Designing an antibody against the ferric uptake regulation protein

The target is a bacterial ferric uptake regulation protein, from a family that controls genes involved in iron supply.

Target sequence: MESQNVKDTVRQIFTEYLNTNGHRKTPERYAILDTIYSIDGHFDIDTLYSLMADQENFRVSRATLYNTIILLINARLIIKHQFGNSSQYEKSYNRDTHHHQICTQCGQVIEFQNEELQHAIENTKLSRFNLTHYSLYMYGLCSKCDRANKRKKKNNNHKKEK

Starting antibody variable domains: VH: EVQLVESGGGLVQPGGSLRLSCAASGFTVYDNAVHWVRQAPGKGLEWVASIGAFFGLTYYADSVKGRFTISADTSKNTAYLQMNSLRAEDTAVYYCARERDDTLDYWGQGTLVTVSS VL: DIQMTQSPSSLSASVGDRVTITCRASQRVYNDNLFAWYQQKPGKAPKLLIYSASSLESGVPSRFSGSRSGTDFTLTISSLQPEDFATYYCQQEDDSMTLTFGQGTKVEIK

Here is the predicted structure of the unmutated complex.
């Protein structure tokens, strides 16, 4: 229910962006937008390409995907995250600011929210700057990888003792 | 308005090197892919290379792979084509062009590269 | 790899004639958005005429039109004018920012 109202709204926003910037309004661009706004959470370009590749006689090229992602980022309808060596994207319309914790060993990403942290960041005075958005990335070890590392250290210590 | 200006063409011997520049104005090379397209005297258009600086993607025609390198300096809004191991068949007018909305809507006037002994 | 076979390679026609140029893709193309026609006059850079197979670029006279049937793409000039003396190229973009041009059609005014 809400997702269709959001899709209609983001199509209108995108149409206004395309008109204002002199870009063509093509079926491919709206199909890409609609597909993105059906994805919960993060996606990469390969995942998006695969989701769109199943349409018979309506295929979107990788070139069109990359170019449309640029437009959507500039229209502020999606946001790019850099999670280590992995570039991920997510819809950004009508979403709370997201904070990310990233395991440096296994690459697991968990979104979290903290209203006190968000409030502190958004109220920070910046010199000659109008803050429109931010992203936060915290890097460390998830519990699984941390326990595995501690297990390896314990096993190595047993091999040295005798 | 939108403008692309090629430079760096000239006469070079086979096996030599040359670097072409494509200075853009009225748009950013960061947001728009730039292509090099060449035309040998009396011949048709041949695509050479492209760069999408936003994602750092480069592509080359098979005829130039390993010899040519396309790059961009987004702070100068300029794309470059480094041409190494040049051959007589590389003799052409080299155009740079902006890709916008899946077409090459603006082209420079071209720069002539002549590879001759 | 998609190859573009353009025909004829040259033609001569009189002012007022209807001219048709055909471009055939070697395999099924993606959507029409990856297909374009360009005009190049002697000593000049190419100029975009038709985008998305059938749409006129801004400032292009309405006597130019494009159409598609399967893998066949057609550029038509309904009433040839003296300024239409040029070479015409079809072009398709592959999946990843790589381009293929037809070999060109030279249109000469009788």
């Amino acid at each position: 229910m809400e997702s269709q109202n959001v899709k209609d709204t983001v199509r209108q926003i995108f149409t206004e962006y395309l008109n204002t910037n002199g870009h063509r309004k093509t079926p491919e661009r709206y199909a890409i937008l609609d597909t993105i706004y059906s994805i919960d959470g993060h996606f990469d370009i390969d995942t998006l390409y695969s989701l769109m590749a199943d349409q018979e006689n309506f295929r979107v090229s990788r070139a069109t995907l990359y170019n449309t992602i640029i437009l959507l980022i500039n229209a502020r309808l999606i946001i790019k995250h850099q999670f280590g060596n992995s570039s991920q994207y997510e819809k950004s319309y009508n979403r709370d600011t997201h904070h990310h914790q990233i395991c440096t060993q296994c690459g697991q990403v968990i979104e979290f929210q903290n209203e006190e942290l968000q409030h502190a960041i958004e109220n920070t005075k910046l010199s000659r700057f109008n803050l429109t958005h931010y992203s936060l990335y915290m890097y460390g070890l998830c519990s699984k990888c941390d326990r595995a590392n501690k297990r390896k250290k314990k096993n190595n210590n047993h091999k040295k003792e005798k | 308005e939108v403008q692309l200006v090629e430079s760096g063409g000239g006469l070079v011997q086979p096996g030599g090197s040359l670097r072409l520049s494509c200075a853009a104005s009225g748009f950013t090379v960061y947001d728009n892919a730039v292509h090099w397209v060449r035309q040998a005297p009396g011949k048709g258009l041949e695509w050479v290379a492209s760069i999408g600086a936003f994602f750092g993607l480069t592509y080359y025609a098979d005829s130039v792979k390993g010899r040519f390198t396309i790059s961009a300096d987004t702070s100068k809004n300029t794309a470059y084509l480094q041409m190494n191991s040049l051959r007589a068949e590389d003799t052409a007018v080299y155009y740079c062009a902006r890709e916008r909305d899946d077409t090459l809507d603006y082209w420079g006037q071209g720069t002539l590269v002549t590879v001759s002994s | 790899d998609i190859q573009m076979t353009q025909s004829p390679s040259s033609l001569s026609a009189s002012v007022g004639d209807r001219v048709t140029i055909t471009c055939r893709a070697s395999q099924r193309v993606y959507n029409d958005n990856l297909f374009a026609w360009y005009q190049q006059k002697p000593g000049k850079a190419p100029k975009l005429l038709i985008y998305s197979a059938s749409s006129l670029e801004s400032g292009v006279p309405s006597r130019f039109s494009g159409s598609r049937s399967g893998t066949d793409f057609t550029l038509t000039i309904s009433s040839l004018q003296p300024e239409d003396f040029a070479t015409y190229y079809c072009q398709q973009e592959d999946d990843s920012m790589t381009l293929t041009f037809g070999q060109g059609t030279k249109v000469e005014i009788k």

The site includes a loop bearing His23 and Arg24, nearby Glu28 and Arg29, and a stretch from Arg59 to Asn74 that runs from a loop into a helix. Numbering is sequential along each chain. All structures and binding outcomes here are computed by a model, not measured.

1. What do light-chain N31S, L34Q and S96D do? Result: the variant is expected to be a stronger binder. Ser31 keeps the hydrogen bond to the target's Glu28, Gln34 rests against Ser61, which leucine only grazed, and Asp96 brushes Ala63. Polar side chains may suit this polar patch, though no single substitution can be credited. This becomes the incumbent, the best design so far.

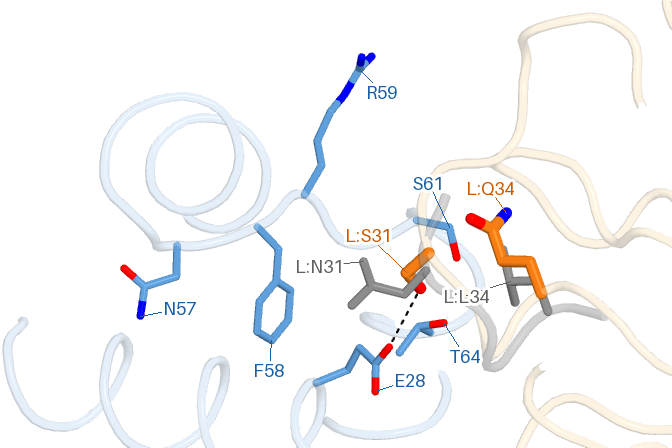
Light-chain N31S and L34Q near target Glu28 and Ser61, with old side chains gray, new ones orange and target residues blue. Throughout, dashed lines are the polar contacts of just the one model drawn; a bond that most other predictions lack is treated as absent in the text.

2. How do light-chain D94N and M97S fare? Result: a much weaker binder is expected. Met97 lies against the target's Ala63 and Tyr66, whereas the shorter serine only skims Arg62 and Ala63. Asn94 gives up a faint touch on Ser61. Lost hydrophobic contact may contribute, and heavy-chain hydrogen bonds to Asn74 and Thr64 also disappear.

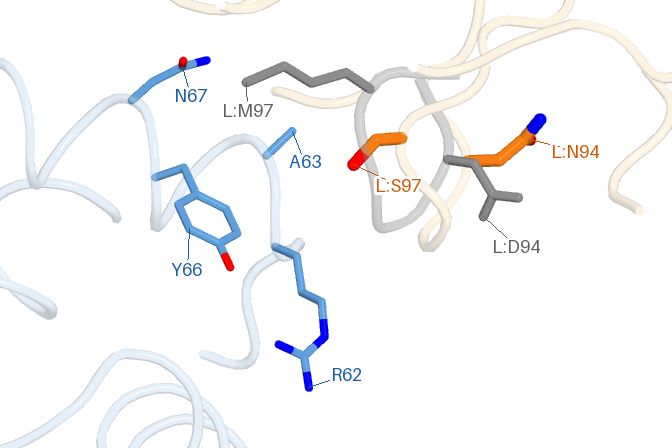
Light-chain M97S and D94N near target Ala63 and Tyr66.

3. What about heavy-chain F55Y and D101I? Result: binding is predicted to be far weaker, with no reliable placement of the antibody. In the incumbent, Phe55 covers the target's Tyr66, Ile69 and Ile70, while Asp101 hydrogen-bonds to His23 and Arg24 and forms a salt bridge with Arg29. Tyrosine brings a hydroxyl to a greasy surface, and isoleucine cannot pair with a charge. Either could be costly.

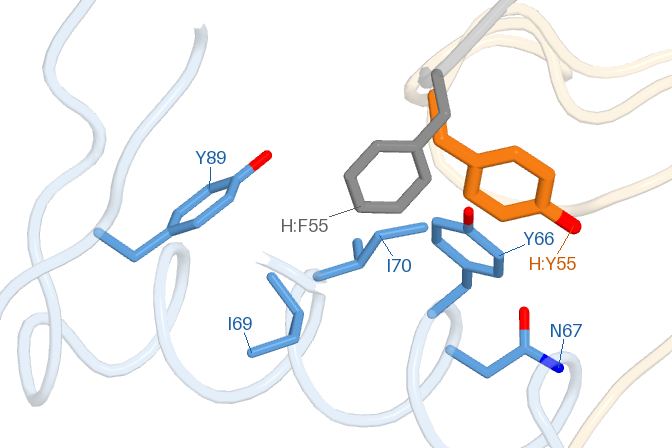
Heavy-chain F55Y near target Tyr66, Ile69 and Ile70, overlaid on the incumbent's pose.

4. What happens with heavy-chain D101G and T103D? Result: this is expected to be a much weaker binder, and its position is uncertain. Glycine removes the carboxylate facing the target's Arg29, and Thr103, which hydrogen-bonds to Arg24, is replaced. Moving the negative charge along the loop apparently does not compensate.

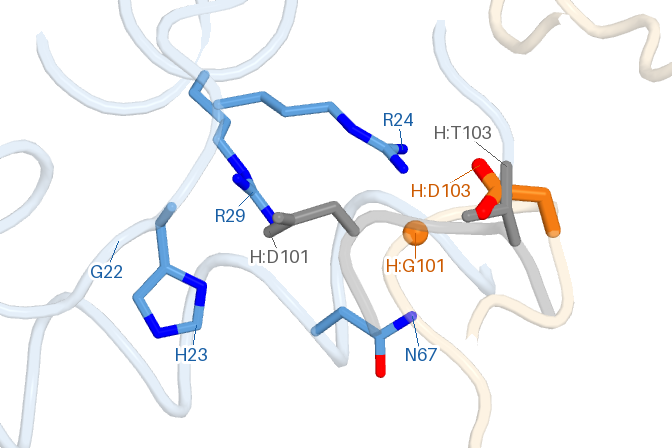
Heavy-chain D101G and T103D near target Arg24 and Arg29, overlaid on the incumbent's pose.

5. And heavy-chain D101A with light-chain E93G? Result: expect a far weaker binder, which the model cannot dock convincingly. Alanine cannot supply Asp101's salt bridge, and glycine removes the side chain that lay against the target's Ala63. Suspicion of Asp101's importance grows, although it never changes alone.

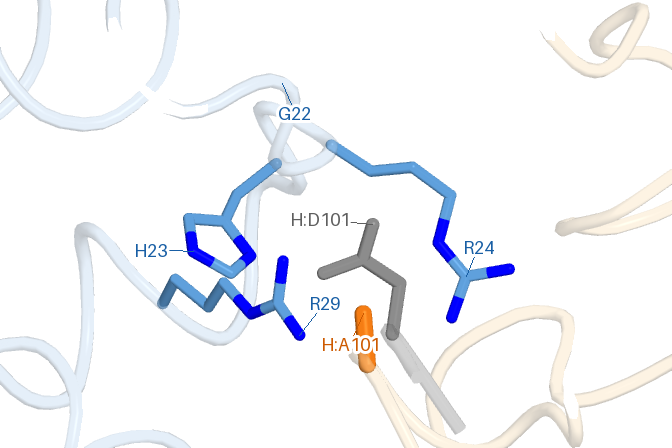
Heavy-chain D101A near target His23, Arg24 and Arg29.

6. Where do heavy-chain F55S and light-chain D96G lead? Result: to a design expected to be a much weaker binder, with no dependable pose. Asp96 only brushes the target's Ala63, so swapping Phe55's broad hydrophobic ring for a small polar group seems the likelier cause.

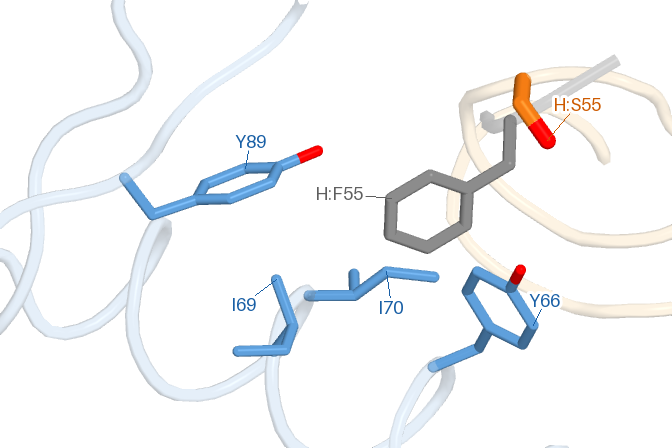
Heavy-chain F55S near target Tyr66, Ile69 and Ile70, overlaid on the incumbent's pose.

7. What comes of heavy-chain F55Y and R100P plus light-chain Q34A? Result: predicted binding is far weaker, and the complex is unresolved. Besides altering the ring, this step removes Arg100, which hydrogen-bonds to the target's Asn21 backbone and His23, and trims the side chain touching Ser61. Proline may also distort the loop.

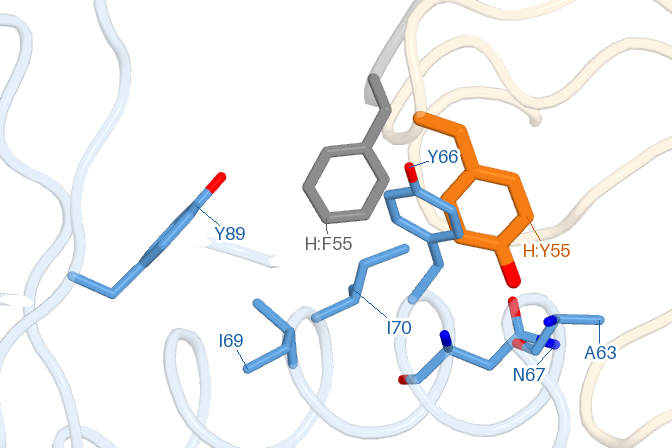
Heavy-chain F55Y near target Tyr66 and Ile70, overlaid on the incumbent's pose.

8. How about heavy-chain D31L and light-chain Y51R? Result: the model expects a much weaker binder and finds no trustworthy arrangement. Asp31 touches the target's Ile70 and hydrogen-bonds to Asn74, a bond leucine's side chain cannot make. Framework residue Tyr51 leans on the target's Arg24, which might repel an arginine.

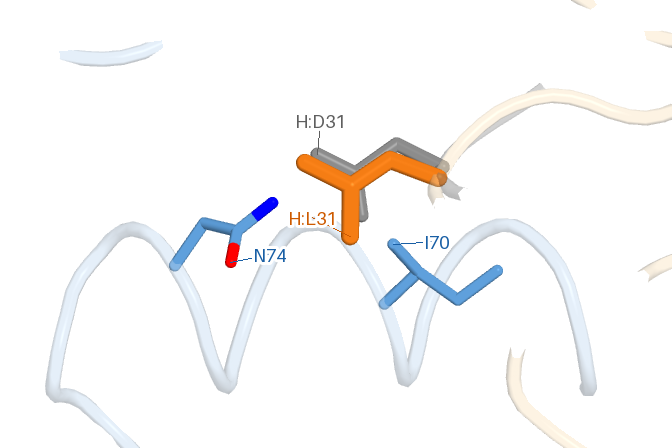
Heavy-chain D31L near target Ile70 and Asn74, overlaid on the incumbent's pose.

9. What follows from heavy-chain T103S and light-chain D95H? Result: the pair is expected to make a far weaker binder. Ser103 preserves the hydrogen bond to the target's Arg24. Asp95, however, has a salt bridge with Arg62 and hydrogen bonds to Tyr49 and the backbone of Arg62 and Ala63, while histidine hardly engages. That loss probably dominates, though light-chain Ser31's bond to Glu28 goes too.

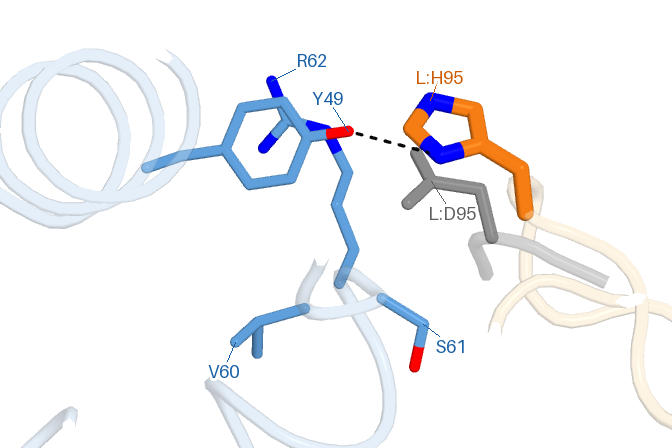
Light-chain D95H near target Tyr49 and Arg62.

10. What is the effect of heavy-chain R100L and light-chain M97P? Result: a weaker binder is expected. Leu100 still touches the target's His23 and gains a backbone hydrogen bond to Arg24, but lacks arginine's bonds to Asn21 and His23. Pro97 keeps Ala63 and loses Tyr66. Either loss could matter.

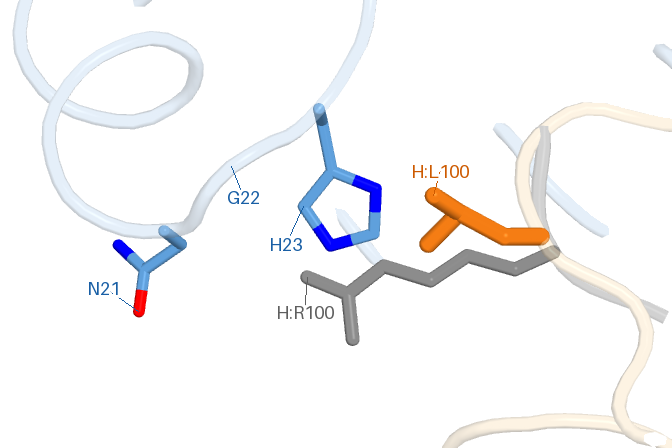
Heavy-chain R100L near target Asn21 and His23.

11. How do heavy-chain F55V and light-chain D95L perform? Result: the variant is expected to be a much weaker binder, without a credible docking. Valine offers the target's helix less surface than phenylalanine, and leucine has no charge for Arg62.

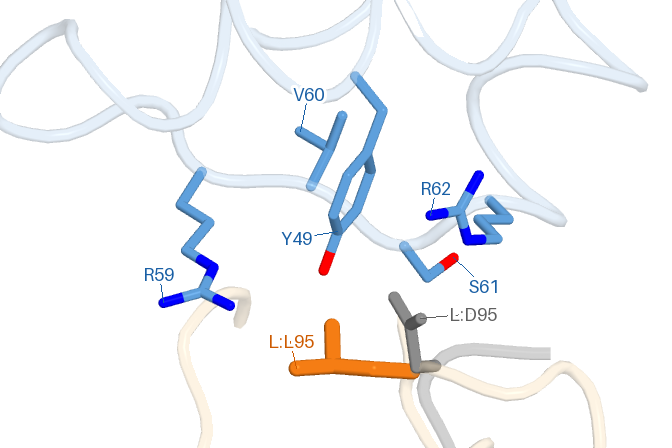
Light-chain D95L near target Tyr49 and Arg62.

12. What about heavy-chain R100E and light-chain Y30F? Result: this design is expected to be a stronger binder. Glu100 gives up the bond to the target's Asn21, keeps one to His23, and adds a backbone bond to Arg24 and a salt bridge with Arg29. Neighboring Asp101 loses His23 and a backbone bond to Arg24. Phe30 adds Val60 to its contacts with Arg59 and Ser61. An acid plausibly suits this basic patch, though the ring change may also help. Both substitutions enter the incumbent.

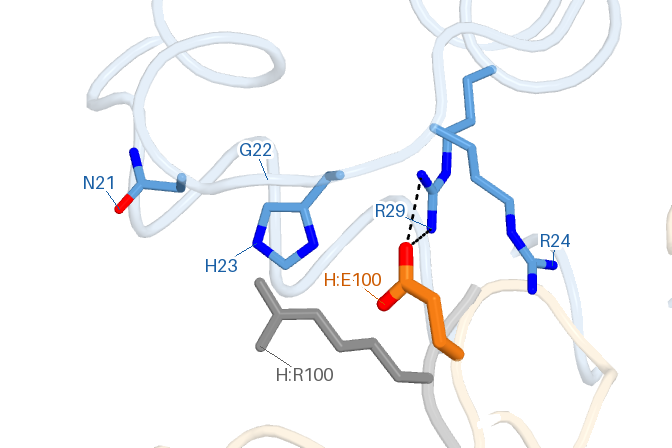
Heavy-chain R100E near target His23, Arg24 and Arg29.

13. What do heavy-chain F55G and light-chain S31G bring? Result: far weaker predicted binding, and no settled pose. The glycines strip away both the ring covering the target's helix and the hydroxyl available to Glu28, and may loosen their loops.

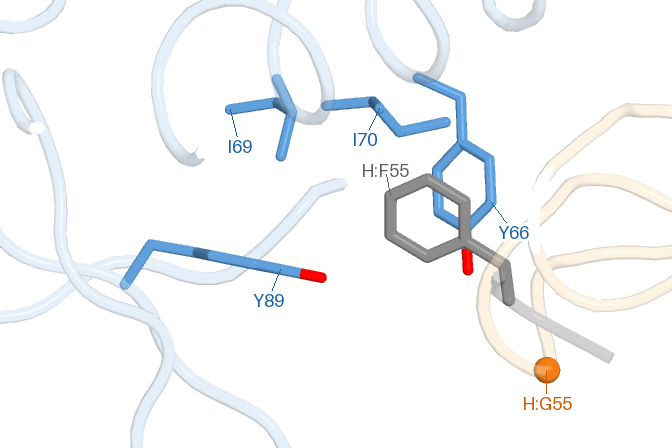
Heavy-chain F55G near target Tyr66, Ile69 and Ile70.

14. What happens with heavy-chain V34I and G52L? Result: the outcome is expected to be a stronger binder. Leu52 reaches the target's Ile70, where glycine made no lasting contact, while position 34 stays out of the interface. Heavy-chain Asp101 regains its backbone bond to Arg24. Added hydrophobic cover may outweigh the loss of heavy-chain Asp102's bond to Asn67 and light-chain Glu57's salt bridge with Arg24. This is the new incumbent.

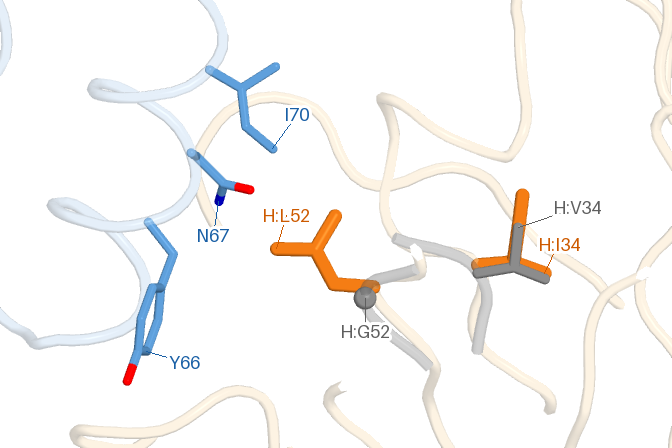
Heavy-chain G52L and V34I, with target Tyr66, Asn67 and Ile70.

15. And heavy-chain E100Y with light-chain D95Y and D96Q? Result: a much weaker binder is expected. Tyr100 hydrogen-bonds to the target's Asn21 and His23 but forfeits Arg24 and Arg29. Tyr95 merely grazes Tyr49 and Arg62, and Gln96 loses a faint contact with Ala63. The missing salt bridges are a likely explanation.

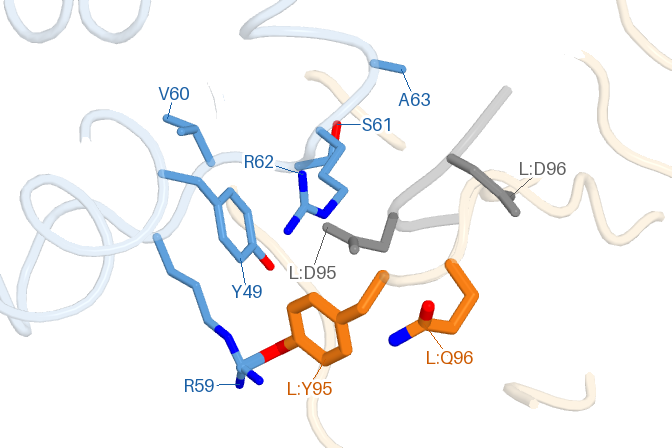
Light-chain D95Y and D96Q near target Tyr49, Arg62 and Ala63.

16. How do heavy-chain F55I and light-chain S52I fare? Result: the variant is expected to be a far weaker binder. Phe55 by now spans the target's Ile45, Tyr66, Ile69 and Ile70, but isoleucine reaches only Tyr66. Light-chain position 52 just skims Thr26 either way. This suggests that shape and reach matter at heavy-chain position 55, beyond hydrophobicity.

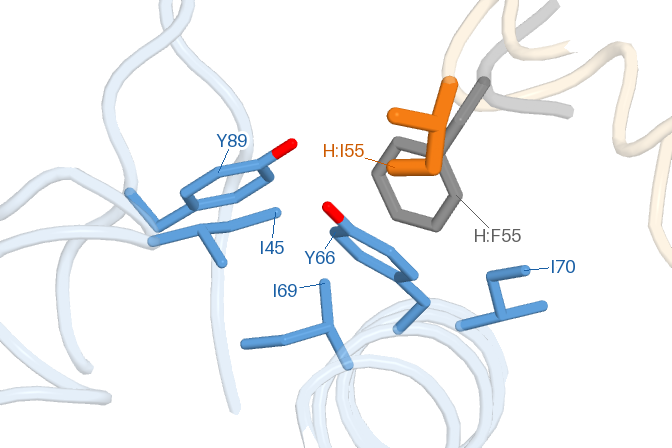
Heavy-chain F55I near target Ile45, Tyr66, Ile69 and Ile70.

The best design comes from step 14 and carries heavy-chain V34I, G52L and R100E with light-chain Y30F, N31S, L34Q and S96D. It is expected to be a much stronger binder than the start, with a confidently modelled interface.

Final sequences: VH: EVQLVESGGGLVQPGGSLRLSCAASGFTVYDNAIHWVRQAPGKGLEWVASILAFFGLTYYADSVKGRFTISADTSKNTAYLQMNSLRAEDTAVYYCAREEDDTLDYWGQGTLVTVSS VL: DIQMTQSPSSLSASVGDRVTITCRASQRVFSDNQFAWYQQKPGKAPKLLIYSASSLESGVPSRFSGSRSGTDFTLTISSLQPEDFATYYCQQEDDDMTLTFGQGTKVEIK

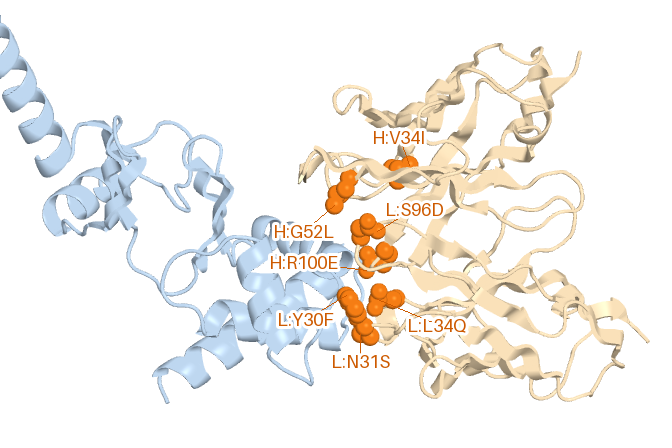
The final complex, with the target pale blue, the antibody pale orange and side chains that differ from the start as orange spheres.

What does this target want? Substitutions always came in groups, so each preference is an inference. The predictions favor hydrophobic cover over the target's Tyr66, Ile69 and Ile70, centered on heavy-chain Phe55 and flanked by Leu52, Phe54 and Leu57. They favor acids facing its arginines: heavy-chain Glu100 and Asp101 near Arg24 and Arg29, and light-chain Asp95 at Arg62.

Around these, the favored design keeps hydrogen-bonding side chains at heavy-chain 31 for Asn74 and light-chain 31 for Glu28, and nonpolar contact from light-chain Phe30, Tyr51 and Met97. The predictions argue against removing those acids, shortening Met97, or replacing Phe55 with a small or branched residue, or even with tyrosine.